# Shaping a helical minibinder against CmpR

This site on CmpR, an HTH-type transcriptional activator from Desulfovibrionaceae, mixes exposed hydrocarbon with amides and charged side chains. A binder must cover the greasy surface without burying polar groups that lack partners. Here a 71-residue minibinder approaches it with two helices. All structures and outcomes are model predictions, not experimental results.

Target sequence: MNFRQLELFLSLAKTPNISVVAKEHFLTQSAVSVAIKGLEQELRVQLFDRLNRRLSLNSNGRLLLQNLEPVMENFHNVLHSFEGDLLTGILKVGASSTIADYILPQILFEVSDSYNKVTIETVFSNPQAIITKVENGDVDLGLVEKEIPNKLLIYTRLCEDDLIIVSTDEKLAKNGPYDIEDLLDKKWIIRESGAGVRDALEEYMGPLMNKLNVVLELNHTESIKRILHNPNTISCMSPFAIQRELDNGEVFPIEIKGPPISRYFYSVTHKVKYRTRLLDKFEKAVTSYLDTDKLLYRN

Starting design: NEKEEEREELQNEFDELSNKIFFIIVKLKKASSSDDDDDDDEDEEDELSQKFDKLVKEYHELLEKIKEAYS

Modelled complex:
């Protein structure tokens, strides 16, 4: 198996027309066909279906494509890193919900405003889906609230995110700090199972999670905010998600005795992927945003 | 000329290392998706992971040489 066969496979996967691929690579159609058949024979699977004289990528071909993309783009990216002092190109960024909704938008705007030859393509999903997209080369950079062990990936810790318990009840806030057990019978409104904030709360609570009076599970943090004015309601959120309401005095942090409900934000990259100037600059922009004194609660 | 010969040799090295890295990625994905938590699978995955990390280091060193040769 050689790089030439893999290169022709990538081209044919994008444009499933042997004649077009042959022309693009300055080869005969026969040479392209032999290369692909040779690759299929060595792997002992078909990568394309040949139905009604039409060529299409099959499930084996899609799996191969996903394993190739992290490797094959690097030569191109190295050669294109010399386009002068201007920052240019496309960066594909995946982010999970807290980062996507409350951190990334301002950064995306500032990059777009500062660099007119840069395009940031974004995908927002749950942490597991983003991590899988980094592994498969579908995104260049993942921004997530958890680390999942993977031999192919590099996690870089960006910052700590200490979740806060919040209420609109100012008297409750002033009477702290509390043992968490003292709050179990409040009307808890929390995120759905699988949300990063929910997972962090479950880890902190341990067995006490079963005793929590959960009156509602909502799958959007903004929905939770709309009902915190109701009596005895309480929730757990990232301070990044509720900073405006804290600043305006609309919501109050409820202080808890003992360790904070902590998690980390991470960037995730593929170990094999060449780190472009654009990726490094964007990751640094994220780190700089997270280091600011924007959270009055933390001062 | 000498620069064109260097670039061609670096391209050949890139092709070889890329191929090696591709196949280790495939093997690592198969090992991590195993249904069995067999001791043999864990030892093989650790050996593959060590080989992978060594090749990745060599690969990025090669990418820097390519960057210099085309600059």
């Amino acid at each position: 198996m050689n790089f030439r066969q893999l290169e022709l496979f990538l081209s044919l996967a994008k444009t499933p027309n042997i004649s077009v691929v042959a022309k693009e690579h300055f080869l005969t159609q026969s040479a392209v066909s032999v290369a692909i058949k040779g690759l299929e024979q060595e792997l002992r699977v078909q990568l394309f279906d040949r139905l009604n004289r039409r060529l299409s990528l099959n499930s084996n071909g899609r799996l191969l494509l996903q394993n190739l993309e992290p490797v094959m783009e690097n030569f191109h990216n190295v050669l294109h890193s010399f386009e002068g002092d201007l920052l240019t190109g496309i960066l594909k960024v995946g982010a999970s919900s807290t980062i996507a909704d409350y951190i990334l938008p301002q950064i995306l705007f500032e990059v777009s405003d500062s660099y007119n030859k840069v395009t940031i393509e974004t995908v927002f999903s749950n942490p597991q889906a983003i991590i899988t997209k980094v592994e498969n080369g579908d995104v260049d950079l993942g921004l997530v609230e958890k680390e999942i062990p993977n031999k192919l990936l590099i996690y870089t810790r960006l910052c700590e995110d200490d979740l806060i318990i919040v209420s609109t009840d100012e008297k409750l806030a002033k009477n702290g700090p509390y043992d968490i057990e003292d709050l179990l019978d409040k009307k808890w409104i929390i995120r759905e199972s699988g949300a990063g904030v929910r997972d962090a709360l479950e880890e902190y609570m341990g067995p006490l999670m079963n005793k929590l009076n959960v009156v509602l599970e909502l799958n959007h943090t903004e929905s939770i905010k709309r009902i915190l004015h109701n009596p005895n309601t309480i929730s757990c959120m990232s301070p990044f998600a509720i900073q405006r309401e804290l600043d305006n005095g609309e919501v109050f942090p409820i202080e808890i005795k003992g360790p904070p409900i902590s998690r980390y934000f991470y960037s995730v990259t593929h170990k094999v992927k060449y780190r472009t100037r654009l990726l490094d600059k964007f990751e640094k922009a994220v780190t700089s945003y997270l280091d600011t004194d924007k959270l009055l609660y933390r001062n | 000329n000498e620069k064109e010969e260097e670039r061609e040799e670096l391209q050949n090295e890139f092709d070889e290392l890329s191929n090696k890295i591709f196949f280790i990625i495939v093997k690592l994905k198969k090992a991590s998706s195993s249904d069995d938590d067999d001791d043999d699978d864990e030892d093989e995955e650790d050996e593959l992971s060590q080989k992978f990390d060594k090749l990745v280091k060599e690969y990025h060193e090669l990418l820097e040489k390519i960057k210099e040769a085309y600059s």

Each round mutates the working design, the best binder so far, and is compared with it.

## Round 1: K29R/E45Q/S49E

Binder Lys29, on helix 1, hydrogen-bonds to target Asn67 and Asn136 and pairs with Glu135. On helix 2, Glu45 and Ser49 lie against target Lys151. With these mutations, the predicted verdict is impairment, so they are dropped.

Arg29 keeps the lysine's partners and Glu49 gains a salt bridge to Lys151. However, Gln45 disengages, binder Asp46 loses its own bridge to Lys151, and binder Leu28 leaves target Leu152. These losses may outweigh the new pair.

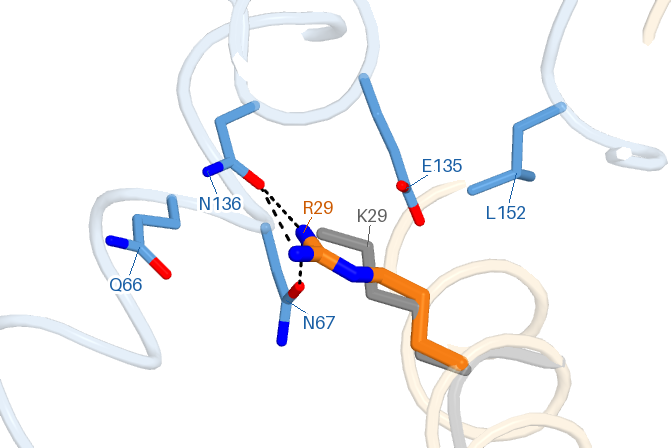
K29R near target Asn67, Glu135 and Asn136, with the old side chain gray, the new one orange and target residues blue. Throughout, dashed lines are the polar contacts of just the one model drawn; the description keeps to bonds found in a majority of the models.

## Round 2: F52W

Binder Phe52, on helix 2, rests against target Leu152, Lys271 and Val272. Modeled with tryptophan here, the design appears to bind far more weakly and is set aside.

No reliable placement emerges. The larger indole plausibly overfills a space suited to a phenyl ring.

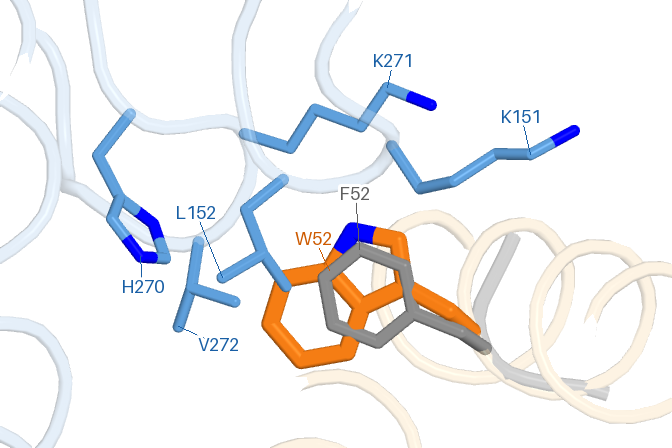
F52W overlaid on the earlier pose, with target Leu152, Lys271 and Val272.

## Round 3: Y70P

Binder Tyr70, at the end of helix 2, covers target Phe75 and Leu79. Y70P yields a binder predicted to grip much less firmly, and Tyr70 stays.

The model cannot dock this variant with confidence. Proline removes the aromatic cover and may also distort the last helical turn.

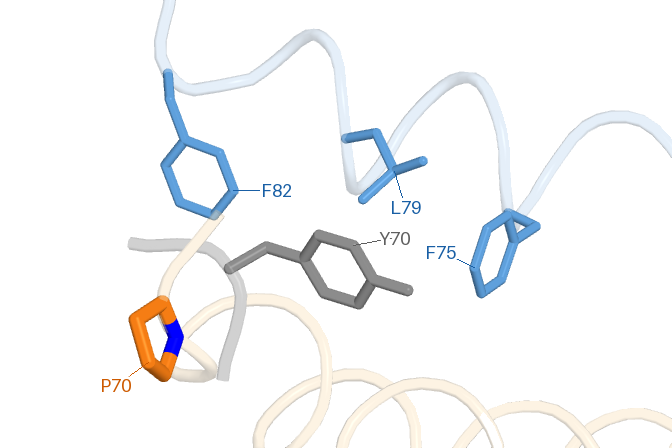
Y70P superimposed on the earlier pose, beside target Phe75, Leu79 and Phe82.

## Round 4: N19D/S49G/L63Q

Binder Asn19, on helix 1, hydrogen-bonds to the backbone of target Met1. Ser49 touches target Lys151, and binder Leu63 sits against target Asn74, Val78 and Tyr274. The combination is a large predicted loss for binding and is rejected.

The pose is uncertain, and no single cause can be isolated. Aspartate adds charge near hydrophobic surface, glycine can loosen a helix, and glutamine makes a nonpolar contact polar.

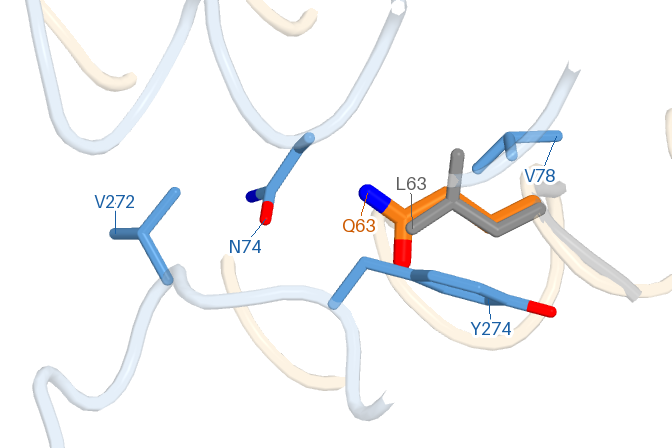
L63Q with target Asn74, Val78 and Tyr274.

## Round 5: N19M

Binder Asn19 has only its hydrogen bond to the target's Met1 backbone. If methionine is introduced, the predicted verdict is improvement, and N19M enters the working design.

Met19 lies against target Met1, Asn2, Phe3 and Leu6, although binder Lys67 loses target Phe82. A flexible nonpolar chain probably gains more by covering this patch than the exposed hydrogen bond provided.

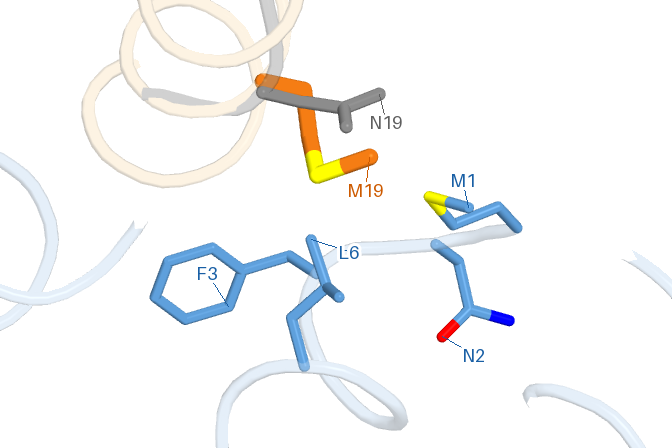
N19M among target Met1, Asn2, Phe3 and Leu6.

## Round 6: I25Q/K51E/V56A

Binder Ile25, on helix 1, touches target Asn67 and Leu152. On helix 2, Val56 meets target Lys271, while Lys51 has no lasting partner. The modeled changes appear to impair binding severely and are not kept.

Gln25 hydrogen-bonds to target His270 and the Asn67 backbone, while Ala56 only grazes the target. The new bonds may not repay the cost of stripping water from an amide, though the mutations are not separated here.

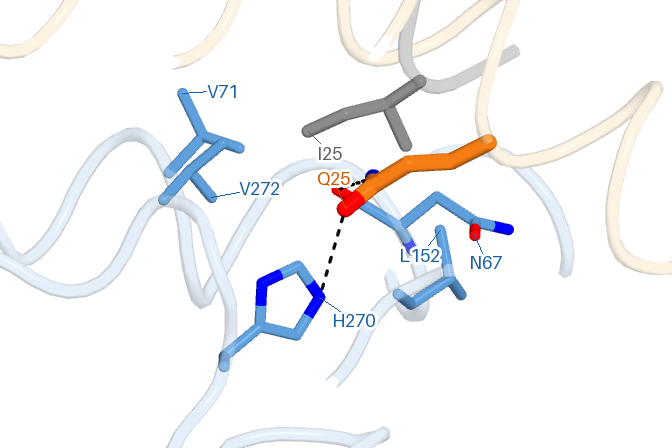
I25Q with target Asn67, Leu152 and His270.

## Round 7: F23I/K29E/E64F

Binder Phe23 touches target Met1, Lys29 pairs with target Glu135, and Glu64 brushes target Tyr274. The variant is expected to hold the target far less firmly and is discarded.

Ile23 keeps the Met1 contact, and Phe64 finds no stable partner. Glu29 still hydrogen-bonds to Asn67 but places its negative charge near Glu135, while binder Val26 and Leu28 lose contacts. Repulsion replacing attraction is the likeliest cause.

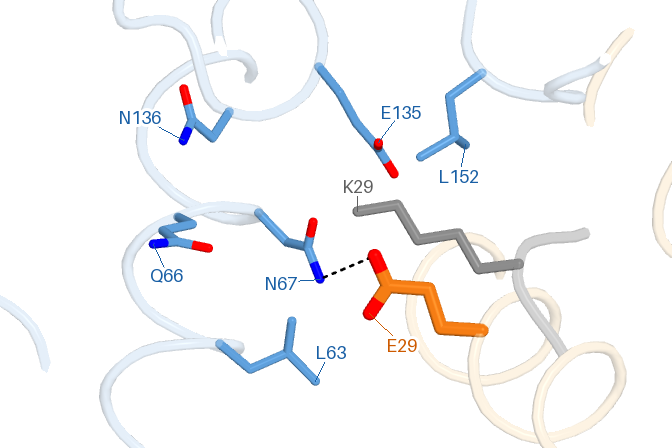
K29E beside target Asn67, Glu135 and Leu152.

## Round 8: F14L/D15F/F22R

On helix 1, binder Phe14 contacts target Phe3 and Phe75, Asp15 touches Phe3, and Phe22 covers Leu6, Leu64, Asn67 and Leu68. This set is a heavy loss for predicted binding and is not carried forward.

The binder shifts. Leu14 moves to target Phe75 and Val78, and Phe15 spreads over Phe3, Leu6, Met72 and Phe75. Arg22 hydrogen-bonds to Asn67 but abandons the leucines, and binder Met19 leaves Met1. A charge at this greasy spot, or added bulk at 15, may displace the helix.

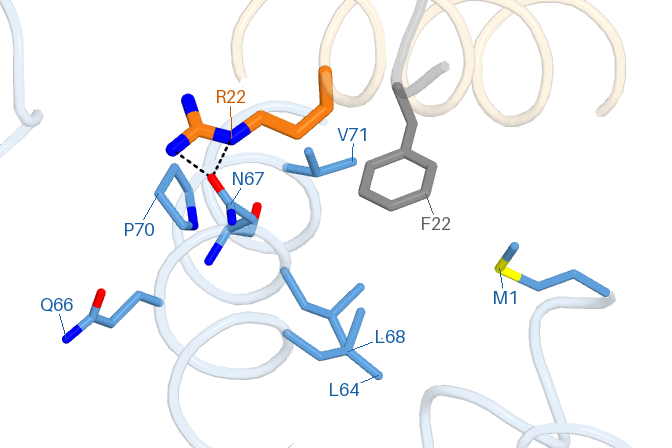
F22R near target Leu64, Asn67, Leu68 and Val71.

## Round 9: I21M/I25S

Binder Ile21 rests on target Val272, and Ile25 on Asn67 and Leu152. With both replaced, the predicted verdict is severe impairment, so the isoleucines remain.

No trustworthy complex results. Serine probably leaves a polar gap, consistent with the poor outcome of the Gln25 variant, but Met21 may contribute.

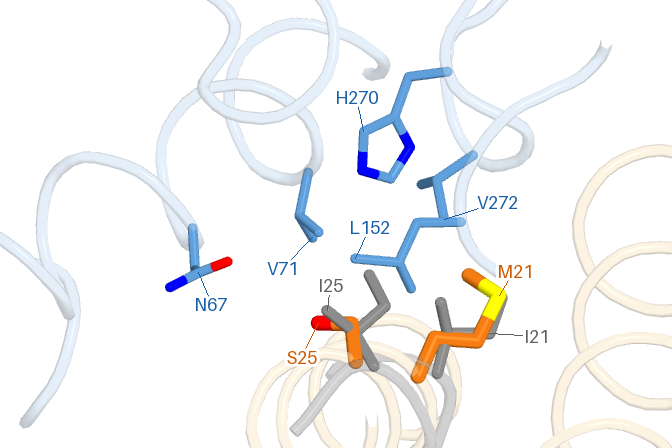
I21M/I25S with target Asn67, Leu152 and Val272.

## Round 10: F22Y/V26L/Y59P

Binder Phe22 covers the target's leucine patch and Val26 touches Asn67. Tyr59, on helix 2, hydrogen-bonds to target Asn74 and the Val71 backbone. As modeled, the mutations appear to weaken binding greatly and are dropped.

The binder's position is unresolved. Proline within helix 2 is the obvious suspect because it interrupts backbone hydrogen bonding, though Tyr22 and Leu26 could also crowd the interface.

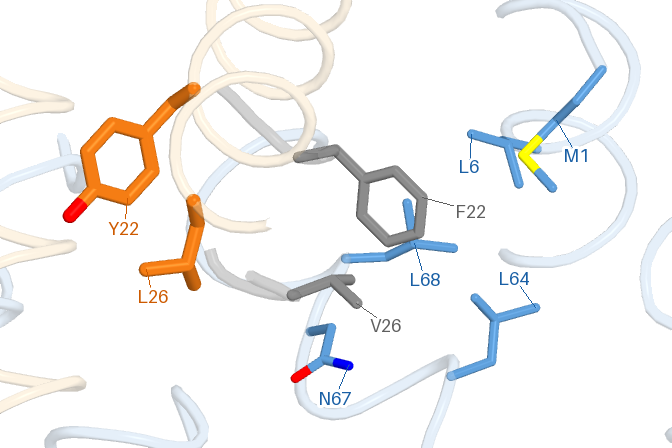
F22Y/V26L laid over the earlier pose, with target Leu6, Leu64, Asn67 and Leu68.

## Round 11: D15A/F22V/D39P

Binder Asp15 touches target Phe3, and Phe22 spans Leu6, Leu64, Asn67 and Leu68. Asp39, early in helix 2, makes no steady contact. These mutations yield a binder predicted to grip more firmly, which becomes the working design.

Ala15 nestles against target Asn2, Phe3 and Leu6, Val22 retains Asn67 and Leu68, and Pro39 stays clear. Binder Asn12 gains a hydrogen bond to the Phe3 backbone, while Met19 releases Asn2 and Phe3. Smaller nonpolar side chains may let helix 1 seat better, but the credit cannot be divided.

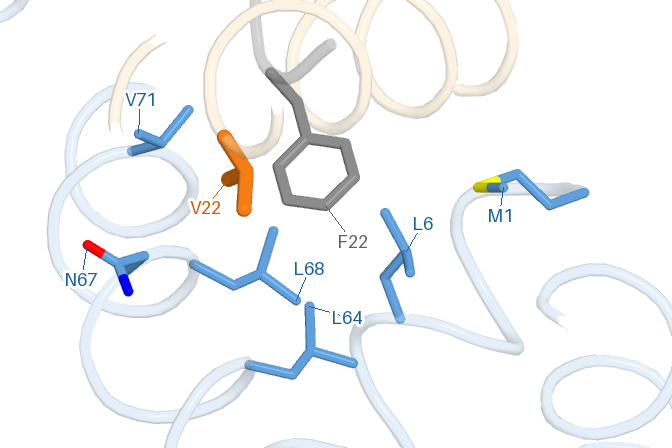
F22V with target Leu64, Asn67 and Leu68.

## Round 12: A31L/Y59F

Binder Ala31, on helix 1, has no regular target partner. Tyr59 lies against target Val71, Asn74 and Val272, hydrogen-bonding to the first two. The pair is a predicted gain for binding, and both join the working design.

Phe59 keeps the packing without the hydrogen bonds, and binder His60 leaves Val272. The hydroxyl may have cost more to bury than it returned. Alternatively, Leu31, still off the interface, may stabilize the helix.

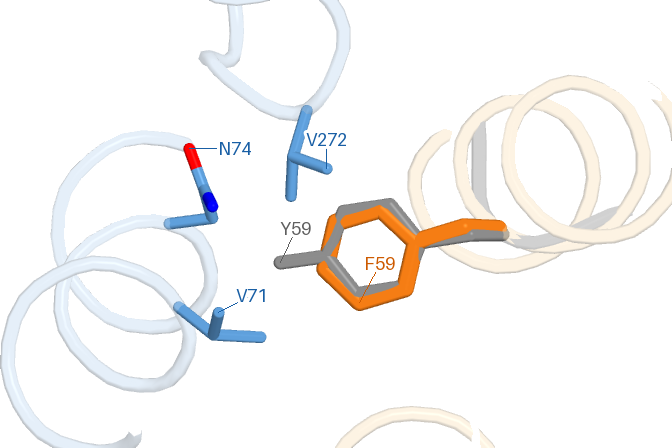
Y59F among target Val71, Asn74 and Val272.

## Round 13: Q11S/S18A/E47R

Binder Gln11 contacts target Phe3 and Phe75, Ser18 skims Leu68, Val71 and Met72, and Glu47 engages nothing consistently. With these mutations, the predicted verdict is essentially no change, and the working design stands.

Ser11 keeps both phenylalanines, Ala18 remains marginal and Arg47 finds no partner, although binder Ile21 loses Val272. The mutated positions seem tolerant.

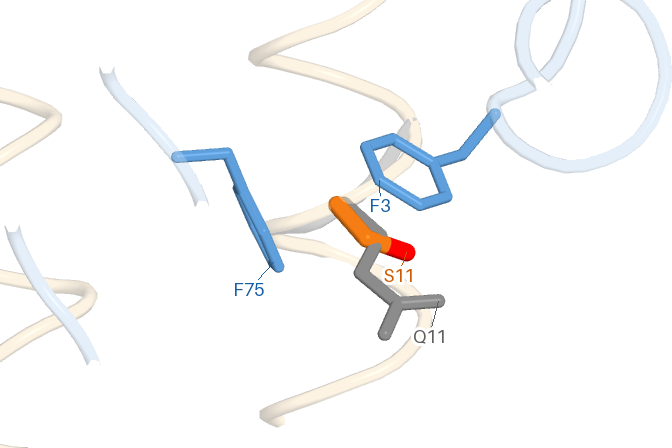
Q11S beside target Phe3 and Phe75.

## Round 14: E16K/E45D/V56A

Binder Glu16 grazes target Met1, Glu45 touches Lys151, and Val56 meets Lys271. The modeled set appears to leave binding about the same and is not adopted.

Lys16 remains peripheral, Asp45 forms a salt bridge with Lys151, and Ala56 nearly loses contact as binder His60 regains Val272. Small effects may cancel. The tolerance of V56A here points toward I25Q as the main problem in round 6.

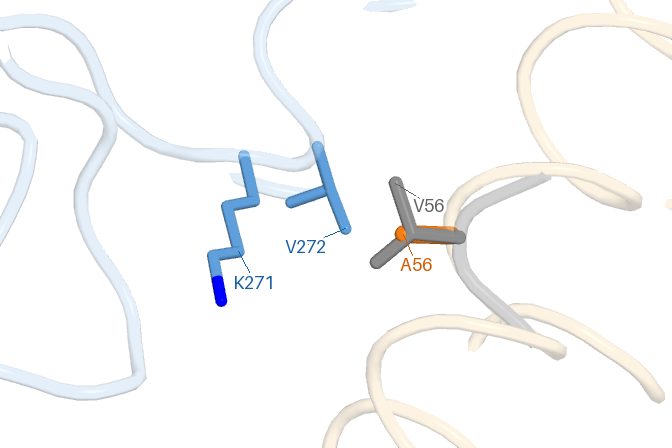
V56A with target Lys271 and Val272.

## The final design

The best design comes from round 12 and carries D15A/N19M/F22V/A31L/D39P/Y59F. It is predicted to bind far better than the start, with a confidently modeled interface.

Final sequence: NEKEEEREELQNEFAELSMKIVFIIVKLKKLSSSDDDDPDDEDEEDELSQKFDKLVKEFHELLEKIKEAYS

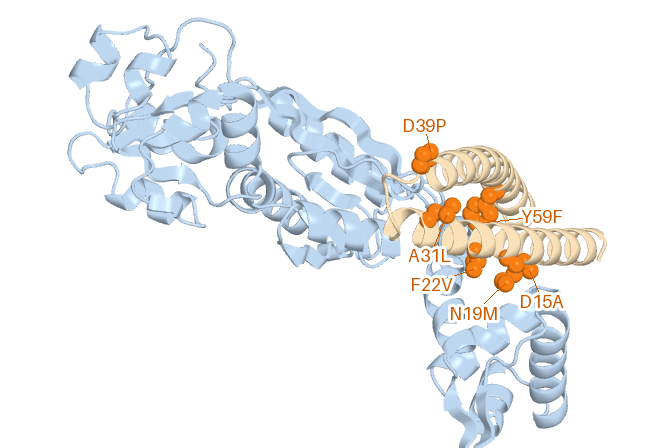
The final complex, with the target pale blue, the binder pale orange and side chains that differ from the start as orange spheres.

## What this target wants from a binder

Along helix 1, the predictions favor close nonpolar cover. Binder Phe14 meets target Phe3 and Phe75, a small Ala15 fits against Phe3 and Leu6, and a compact Val22 meets Leu68. Met19, the only gain traced to a single mutation, ends up reaching target Met1, Leu6, Leu43, Leu64 and Leu68. Position 25 appears to need a hydrophobic side chain against target Leu152, and position 29 a positive one, preferably lysine, near Glu135.

Along helix 2, the predictions favor phenylalanine at 52 and 59 around target Val272, leucine at 63 against Val78, and the ring of Tyr70 over Phe75 and Leu79. Binder Asp46 and Asp53 supply salt bridges to target Lys151 and Lys271.

The models argue against extra bulk at 52 and proline at 70. Less directly, since these changes come in combinations, they disfavor proline at 59, a negative charge at 29, and polar or charged side chains at 19, 22, 25 and 63. At this site, added hydrogen bonds and salt bridges do not reliably improve predicted binding, while well-fitted nonpolar contact accompanies every gain.